# A nanobody against a DUF721 domain-containing protein from a Saprospiraceae bacterium

Target: MIRKHNDQPLKEILQEWIKSRKMENRLNLSRIREVWSEEMGTSINQYTREMKIIRRKLFIAIDSAPLREELHLNRDKIRVRMNAALGEEYLEEVVVRG

Starting nanobody, numbered sequentially: QVQLQESGGGLVQAGGSLRLSCAASGNIRSSDSMGWYRQAPGKEREFVASIDSDGSTNYADSVKGRFTISRDNAKNTVYLQMNSLKPEDTAVYYCAVGRNILALRYGDAHYWGQGTQVTVSS

Predicted complex (target, then binder):
Amino acid sequence: MIRKHNDQPLKEILQEWIKSRKMENRLNLSRIREVWSEEMGTSINQYTREMKIIRRKLFIAIDSAPLREELHLNRDKIRVRMNAALGEEYLEEVVVRG
Amino acid sequence: QVQLQESGGGLVQAGGSLRLSCAASGNIRSSDSMGWYRQAPGKEREFVASIDSDGSTNYADSVKGRFTISRDNAKNTVYLQMNSLKPEDTAVYYCAVGRNILALRYGDAHYWGQGTQVTVSS
Repeated sequence: MIRKHNDQPLKEILQEWIKSRKMENRLNLSRIREVWSEEMGTSINQYTREMKIIRRKLFIAIDSAPLREELHLNRDKIRVRMNAALGEEYLEEVVVRG
Repeated sequence: QVQLQESGGGLVQAGGSLRLSCAASGNIRSSDSMGWYRQAPGKEREFVASIDSDGSTNYADSVKGRFTISRDNAKNTVYLQMNSLKPEDTAVYYCAVGRNILALRYGDAHYWGQGTQVTVSS
């Protein structure tokens, strides 16, 4: 049995594509969180409330206005560093918000 | 496994200049940042300046325009040129190495030096 035959092959292909994209998102976010925790130090990590990836954009919620501004100014460095950690140009943008 | 050796401290009159050096031995990463902190008697250690591997710098407001940080990546050495020194600059100056320039700004260094005394007389 090499593959299952059924009357809805497009639905199965679409469902597997969606599952693959969700798994990729989770794996990439997990790696990014690991790098962030290791490299940003205790102070920046204690103000980091949330990280999520939506449509290849990394959103970082920072609970400190001065730190938000500094991270925003460095958002391209963050993007480059995280893409290097993922081994591909996955992130298109880094967004630092409150 | 990384040792930081500061040099260049000493006594100087107000208005004078001093140049600190810090050589890192051992396995620092090419992407690591280097920087300087200082601690006056009875005070907490405070950030002075940091420099990333690409030459980007950050300075404390109290030293901006008077101090210049630089590095020699081939020698894993960071320098702090201190001009227009004031008695308030009197402190033990510590070399630091961290994973990035922002971590160093917020006091999160992986390695610290033993410090060098800078004394500015009035």

Every structure and binding effect described here was computed, not measured.

## CDR2 and CDR3

The first design changed the binder's D to Y at position 52 and R to T at position 99, and was expected to hurt binding. In the parent, the best design so far, D52 in CDR2 formed a salt bridge with the target's K77, and R99 in CDR3 rested against the target's E39. The variant had no reliable pose, leaving the cause unclear.

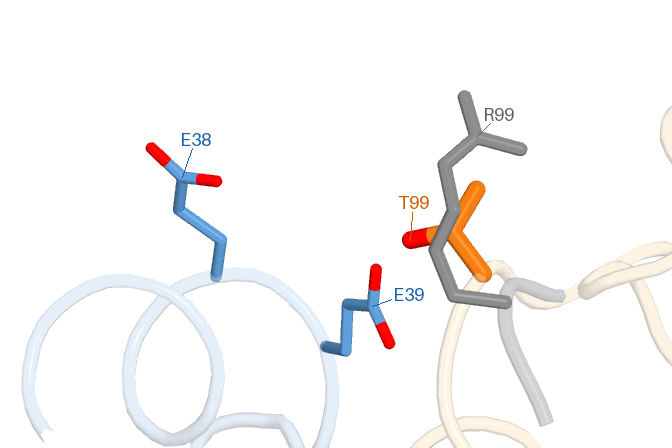
R to T at position 99, laid onto the parent's pose, with the old side chain gray, the new one orange and the target's E38 and E39 blue. Throughout, dashed lines are the polar contacts of just the one model drawn; some don't hold up in repeat predictions, and the text doesn't count them.

D to G at position 52, with L to V at position 102, was expected to make little difference. V102 kept the leucine's contact with the target's N74 and added I44, E70 and L71. The salt bridge from position 52 disappeared, as did a hydrogen bond from the binder's Y106 to E70. Gains and losses may have cancelled, and the parent stayed.

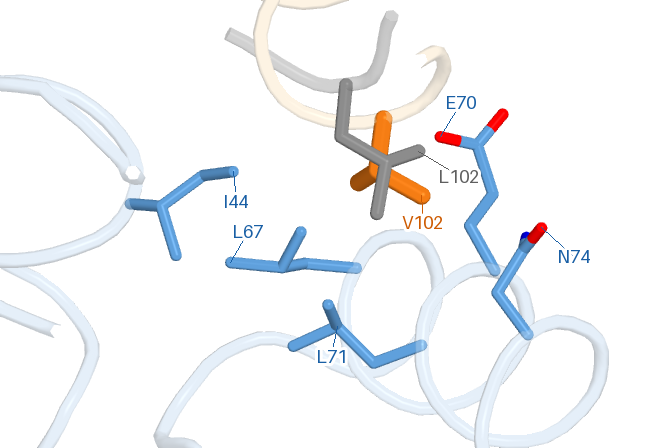
L to V at position 102, beside the target's I44, L67, E70, L71 and N74.

Pairing D to Q at position 52 with D to Y at position 108 was expected to hurt. D108 in CDR3 had hydrogen-bonded to the target's T42 and S43, where a bulky ring might not fit. Both replacements also removed a negative charge, but no dependable pose emerged to show what mattered.

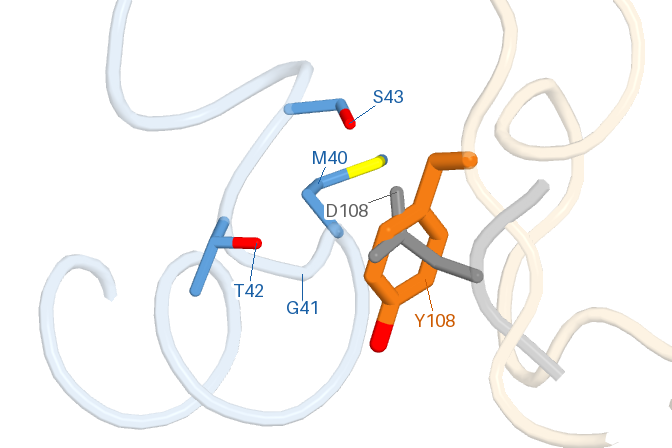
D to Y at position 108, near the target's M40, G41, T42 and S43.

R to H at position 29 and L to N at position 102 were together expected to hurt. R29 in CDR1 had only grazed the target's E39, while L102 lay against N74. The pose became uncertain, perhaps because polar asparagine was a poor substitute for a hydrophobic side chain.

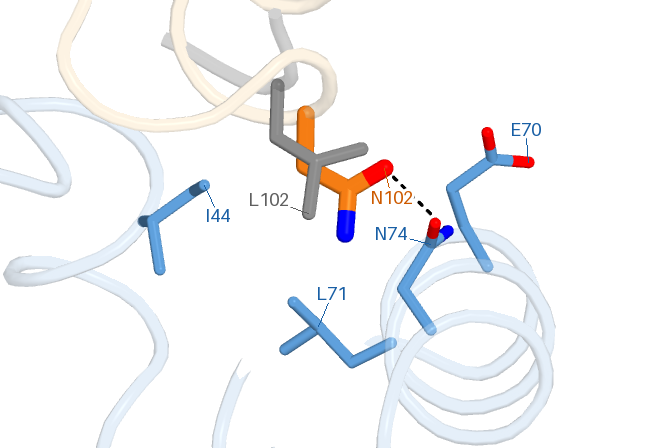
L to N at position 102, with the target's I44, E70, L71 and N74.

The design with D to A at position 52 and N to D at position 100 was also expected to hurt. N100 in CDR3 had hydrogen-bonded to the backbone of the target's E39. Aspartate would bring a negative charge to that acidic patch, and alanine could not pair with K77, though no trustworthy pose confirmed either explanation.

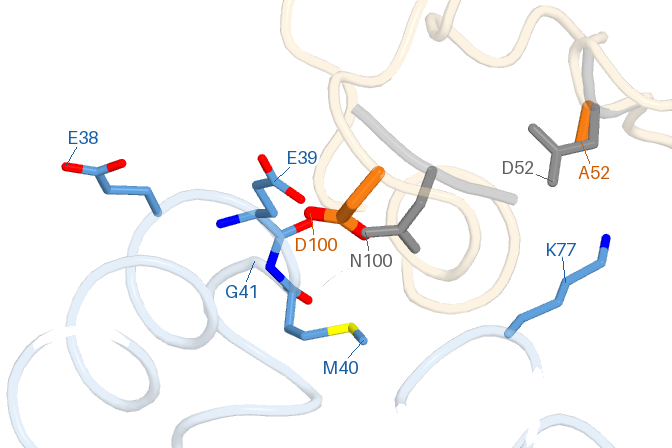
N to D at position 100 and D to A at position 52, laid onto the parent's pose near the target's E39, M40 and K77.

## Around the target's M40 and L71

L to I at position 102, with D to N at position 108, was expected to help greatly. I102 reached the target's L71 as well as N74. N108 traded the bonds to T42 and S43 for one to the backbone of M40, and nestled against M40 and G41. A branched hydrophobic residue plausibly suited L71, and a neutral amide the backbone near the acidic patch, but their contributions could not be separated. This design became the parent.

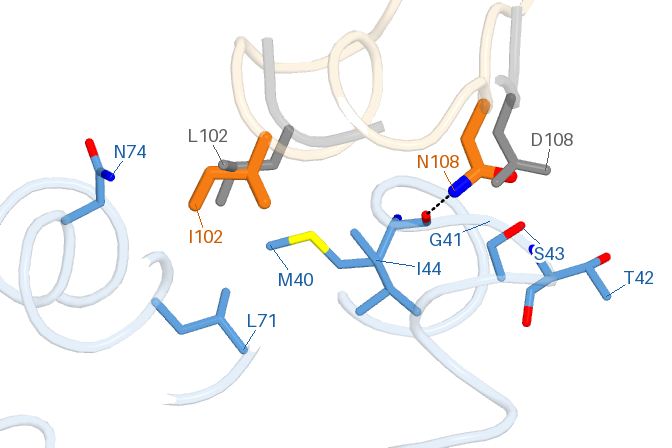
D to N at position 108 and L to I at position 102, among the target's M40, G41, L71 and N74.

D to S at position 54, with A to G at position 103, was expected to hurt badly. D54 in CDR2 had formed a salt bridge with the target's K77, and A103 in CDR3 had sat against M40. The replacements removed the charge and the methyl group involved, and no convincing pose remained.

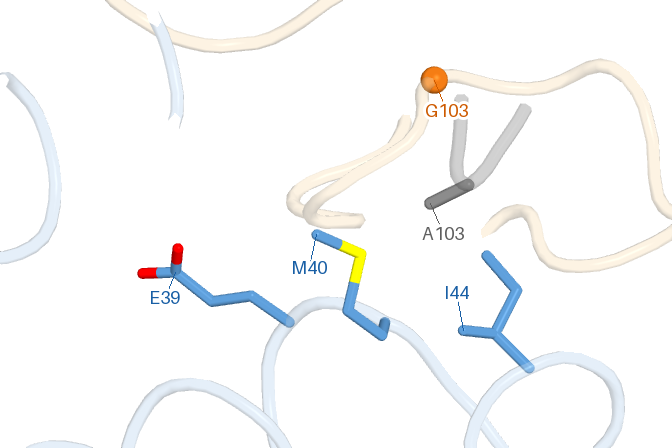
A to G at position 103, laid onto the parent's pose by the target's E39, M40 and I44.

On its own, N to F at position 100 was expected to hurt severely. N100 had touched the target's M40 while bonding to the backbone of E39. A large ring with no hydrogen-bonding group may have suited that spot poorly, although the pose was too uncertain to tell.

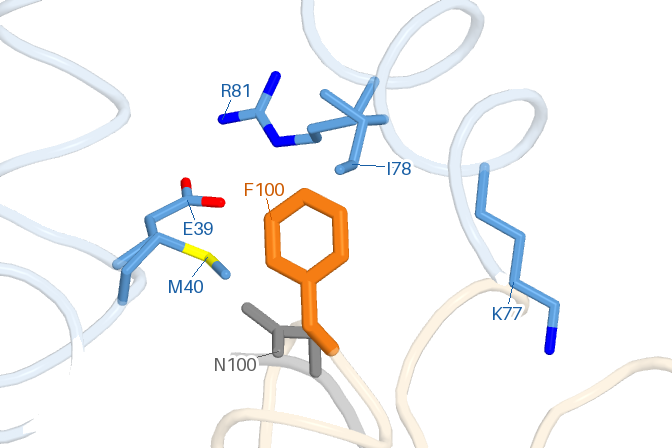
N to F at position 100, near the target's E39, M40, I78 and R81.

## The target's charged residues

R to K at position 29 and D to I at position 54 were jointly expected to hurt. In this parent, R29 formed salt bridges with the target's E38 and E39, despite the like charge of R81 nearby. K29 was still positive but held no lasting contact. I54 only brushed K77, and the binder's S56 lost its hydrogen bond to that lysine.

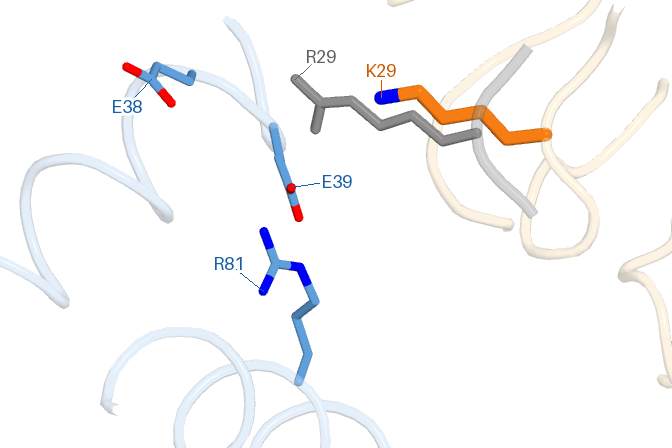
R to K at position 29, with the target's E38, E39 and R81.

D to H at position 54, made alone, was expected to hurt too. The salt bridge with the target's K77 vanished, and histidine found no stable partner. This pointed to the negative charge at position 54 as valuable in itself.

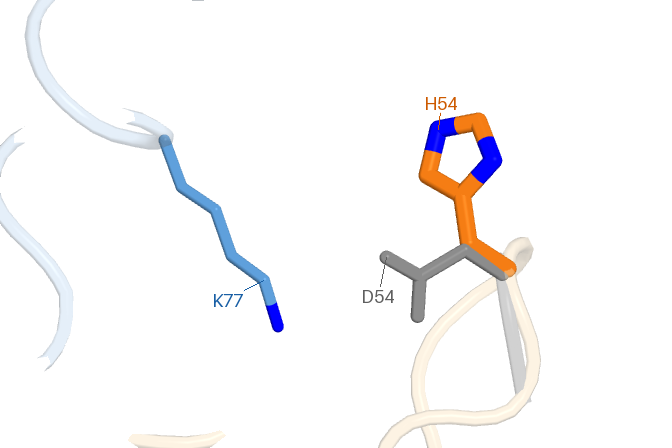
D to H at position 54, beside the target's K77.

The single replacement S to D at position 31 was expected to help. The serine in CDR1 had made no persistent contact, and the aspartate only skimmed the target's R81. Attraction between opposite charges could explain the gain, though so light a contact was thin evidence. D31 was carried forward.

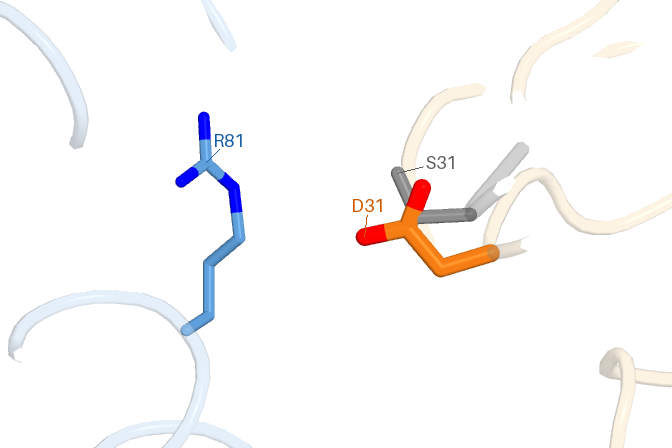
S to D at position 31, near the target's R81.

## CDR3 and its neighbors

Combining S to A at position 33 with N to F at position 100 was expected to hurt. Neither residue at position 33 engaged the target. F100 spread across the target's E39, M40, I78 and R81, but the asparagine's backbone hydrogen bond was gone, along with the salt bridge from the binder's R29 to E39. The wider contact apparently did not repay those losses.

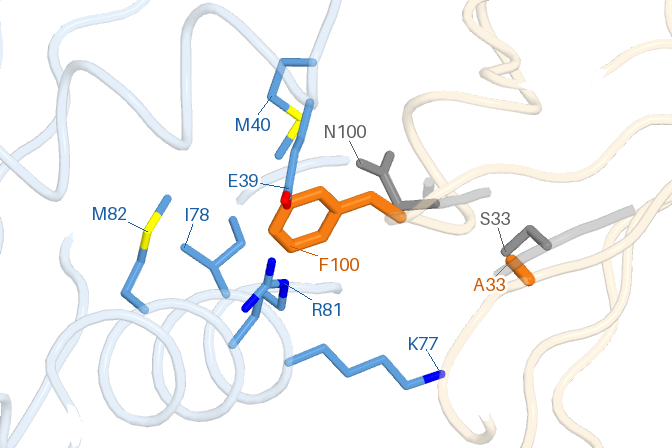
N to F at position 100 and S to A at position 33, with the target's E39, M40, I78 and R81.

With H to S at position 110, N to F at position 100 was expected to hurt greatly. F100 covered the same surface, and S110 gave up the histidine's faint contact with the target's E38. The binder's Y106 gained a hydrogen bond to E70, but R29 lost its bridge to E39, S56 lost its bond to K77, and R99 came near the like-charged R81. Phenylalanine at position 100 had now fared poorly in every setting.

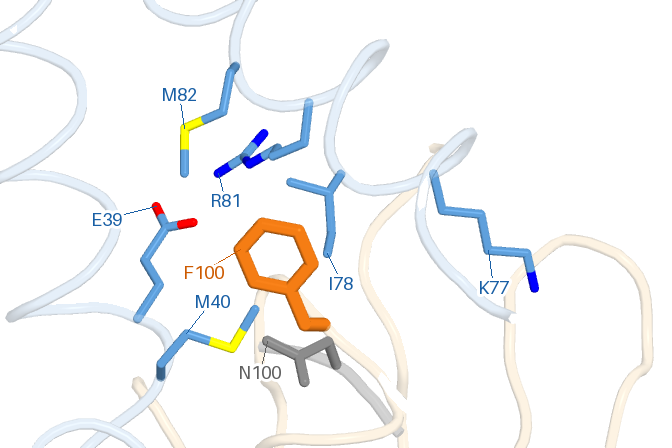
N to F at position 100, against the target's E39, M40, I78 and R81.

## Along the target's helices

N to L at position 58, with I to K at position 101, was expected to help. L58 in CDR2 settled against the target's E70, and K101 in CDR3 hydrogen-bonded to N74, partners that the old residues had scarcely reached. The binder's N108 also gained a bond to the backbone of E39.

These gains seemingly outweighed K101's closeness to the positive K77 and the loss of the binder's links from S56 to K77, N100 to E39 and R105 to E70. Neither replacement was tested alone, and both entered the parent.

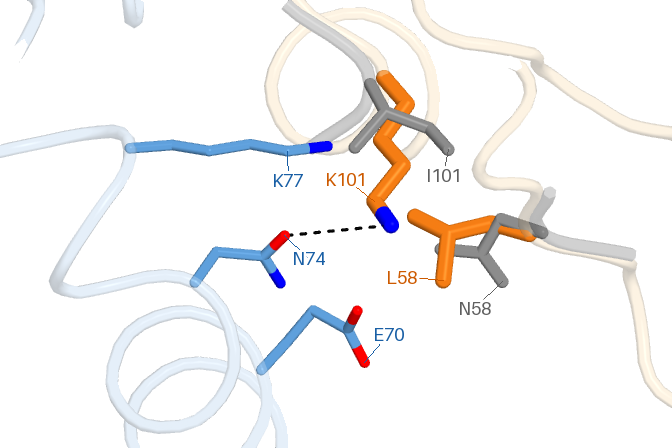
I to K at position 101 and N to L at position 58, with the target's E70, N74 and K77.

R to Y at position 99, with Y to M at position 106, was expected to hurt badly. Y99 kept contact with the target's E39 and added a hydrogen bond to E38. M106 retained the backbone bond to S43 and the contact with I44, but exchanged L67 for Y47, while the binder's N100 came away from M40. Losing the ring beside L67, or the positive charge beside E39, may have been the cost.

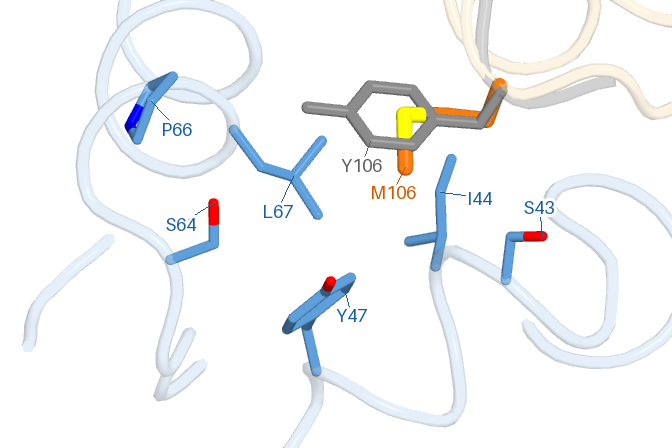
Y to M at position 106, among the target's S43, I44, Y47 and L67.

D to L at position 54 and N to M at position 108 were expected to hurt heavily. Leucine could not form the salt bridge with the target's K77, and methionine lacked the amide that had bonded to E39's backbone. No credible pose was found, so the blame could not be divided.

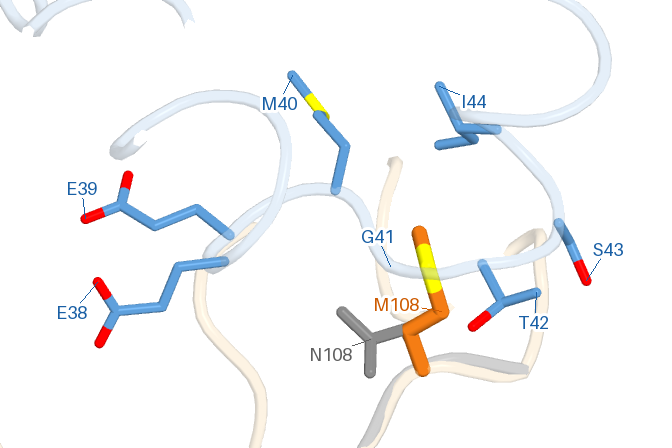
N to M at position 108, laid onto the parent's pose near the target's E39, M40 and G41.

## What the target wants

The best design carried D31, L58, K101, I102 and N108. It had a confidently modelled interface and was predicted to bind far better than the starting nanobody.

Its sequence: QVQLQESGGGLVQAGGSLRLSCAASGNIRSDDSMGWYRQAPGKEREFVASIDSDGSTLYADSVKGRFTISRDNAKNTVYLQMNSLKPEDTAVYYCAVGRNKIALRYGNAHYWGQGTQVTVSS

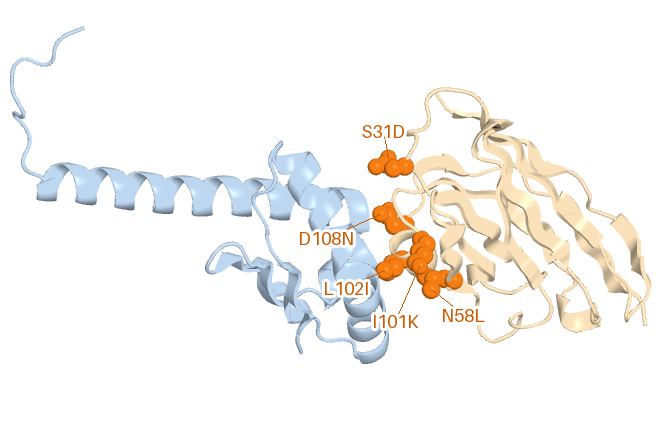
The final complex, with the target pale blue, the binder pale orange and the side chains that differ from the start as orange spheres.

The predictions favored acidic binder residues facing the target's K77 and R81. D54 and D31 had the clearest support, while D52 could be lost without net cost in one pairing. Opposite the target's E39, the best design kept R29 and R99.

They also favored hydrophobic contact along the helices, with the binder's I102 at L71, Y106 at I44 and L67, A103 at M40 and L58 at E70. Compact neutral amides suited positions 100 and 108 around the target's E39 to G41, and K101 supplied a hydrogen bond to N74. Most of this evidence came from paired replacements.

The clearest things to avoid, by these predictions, were phenylalanine at position 100 and removing the charge at position 54. Designs with larger side chains at position 108, asparagine at position 102 or methionine at position 106 also fared poorly, though each carried another replacement.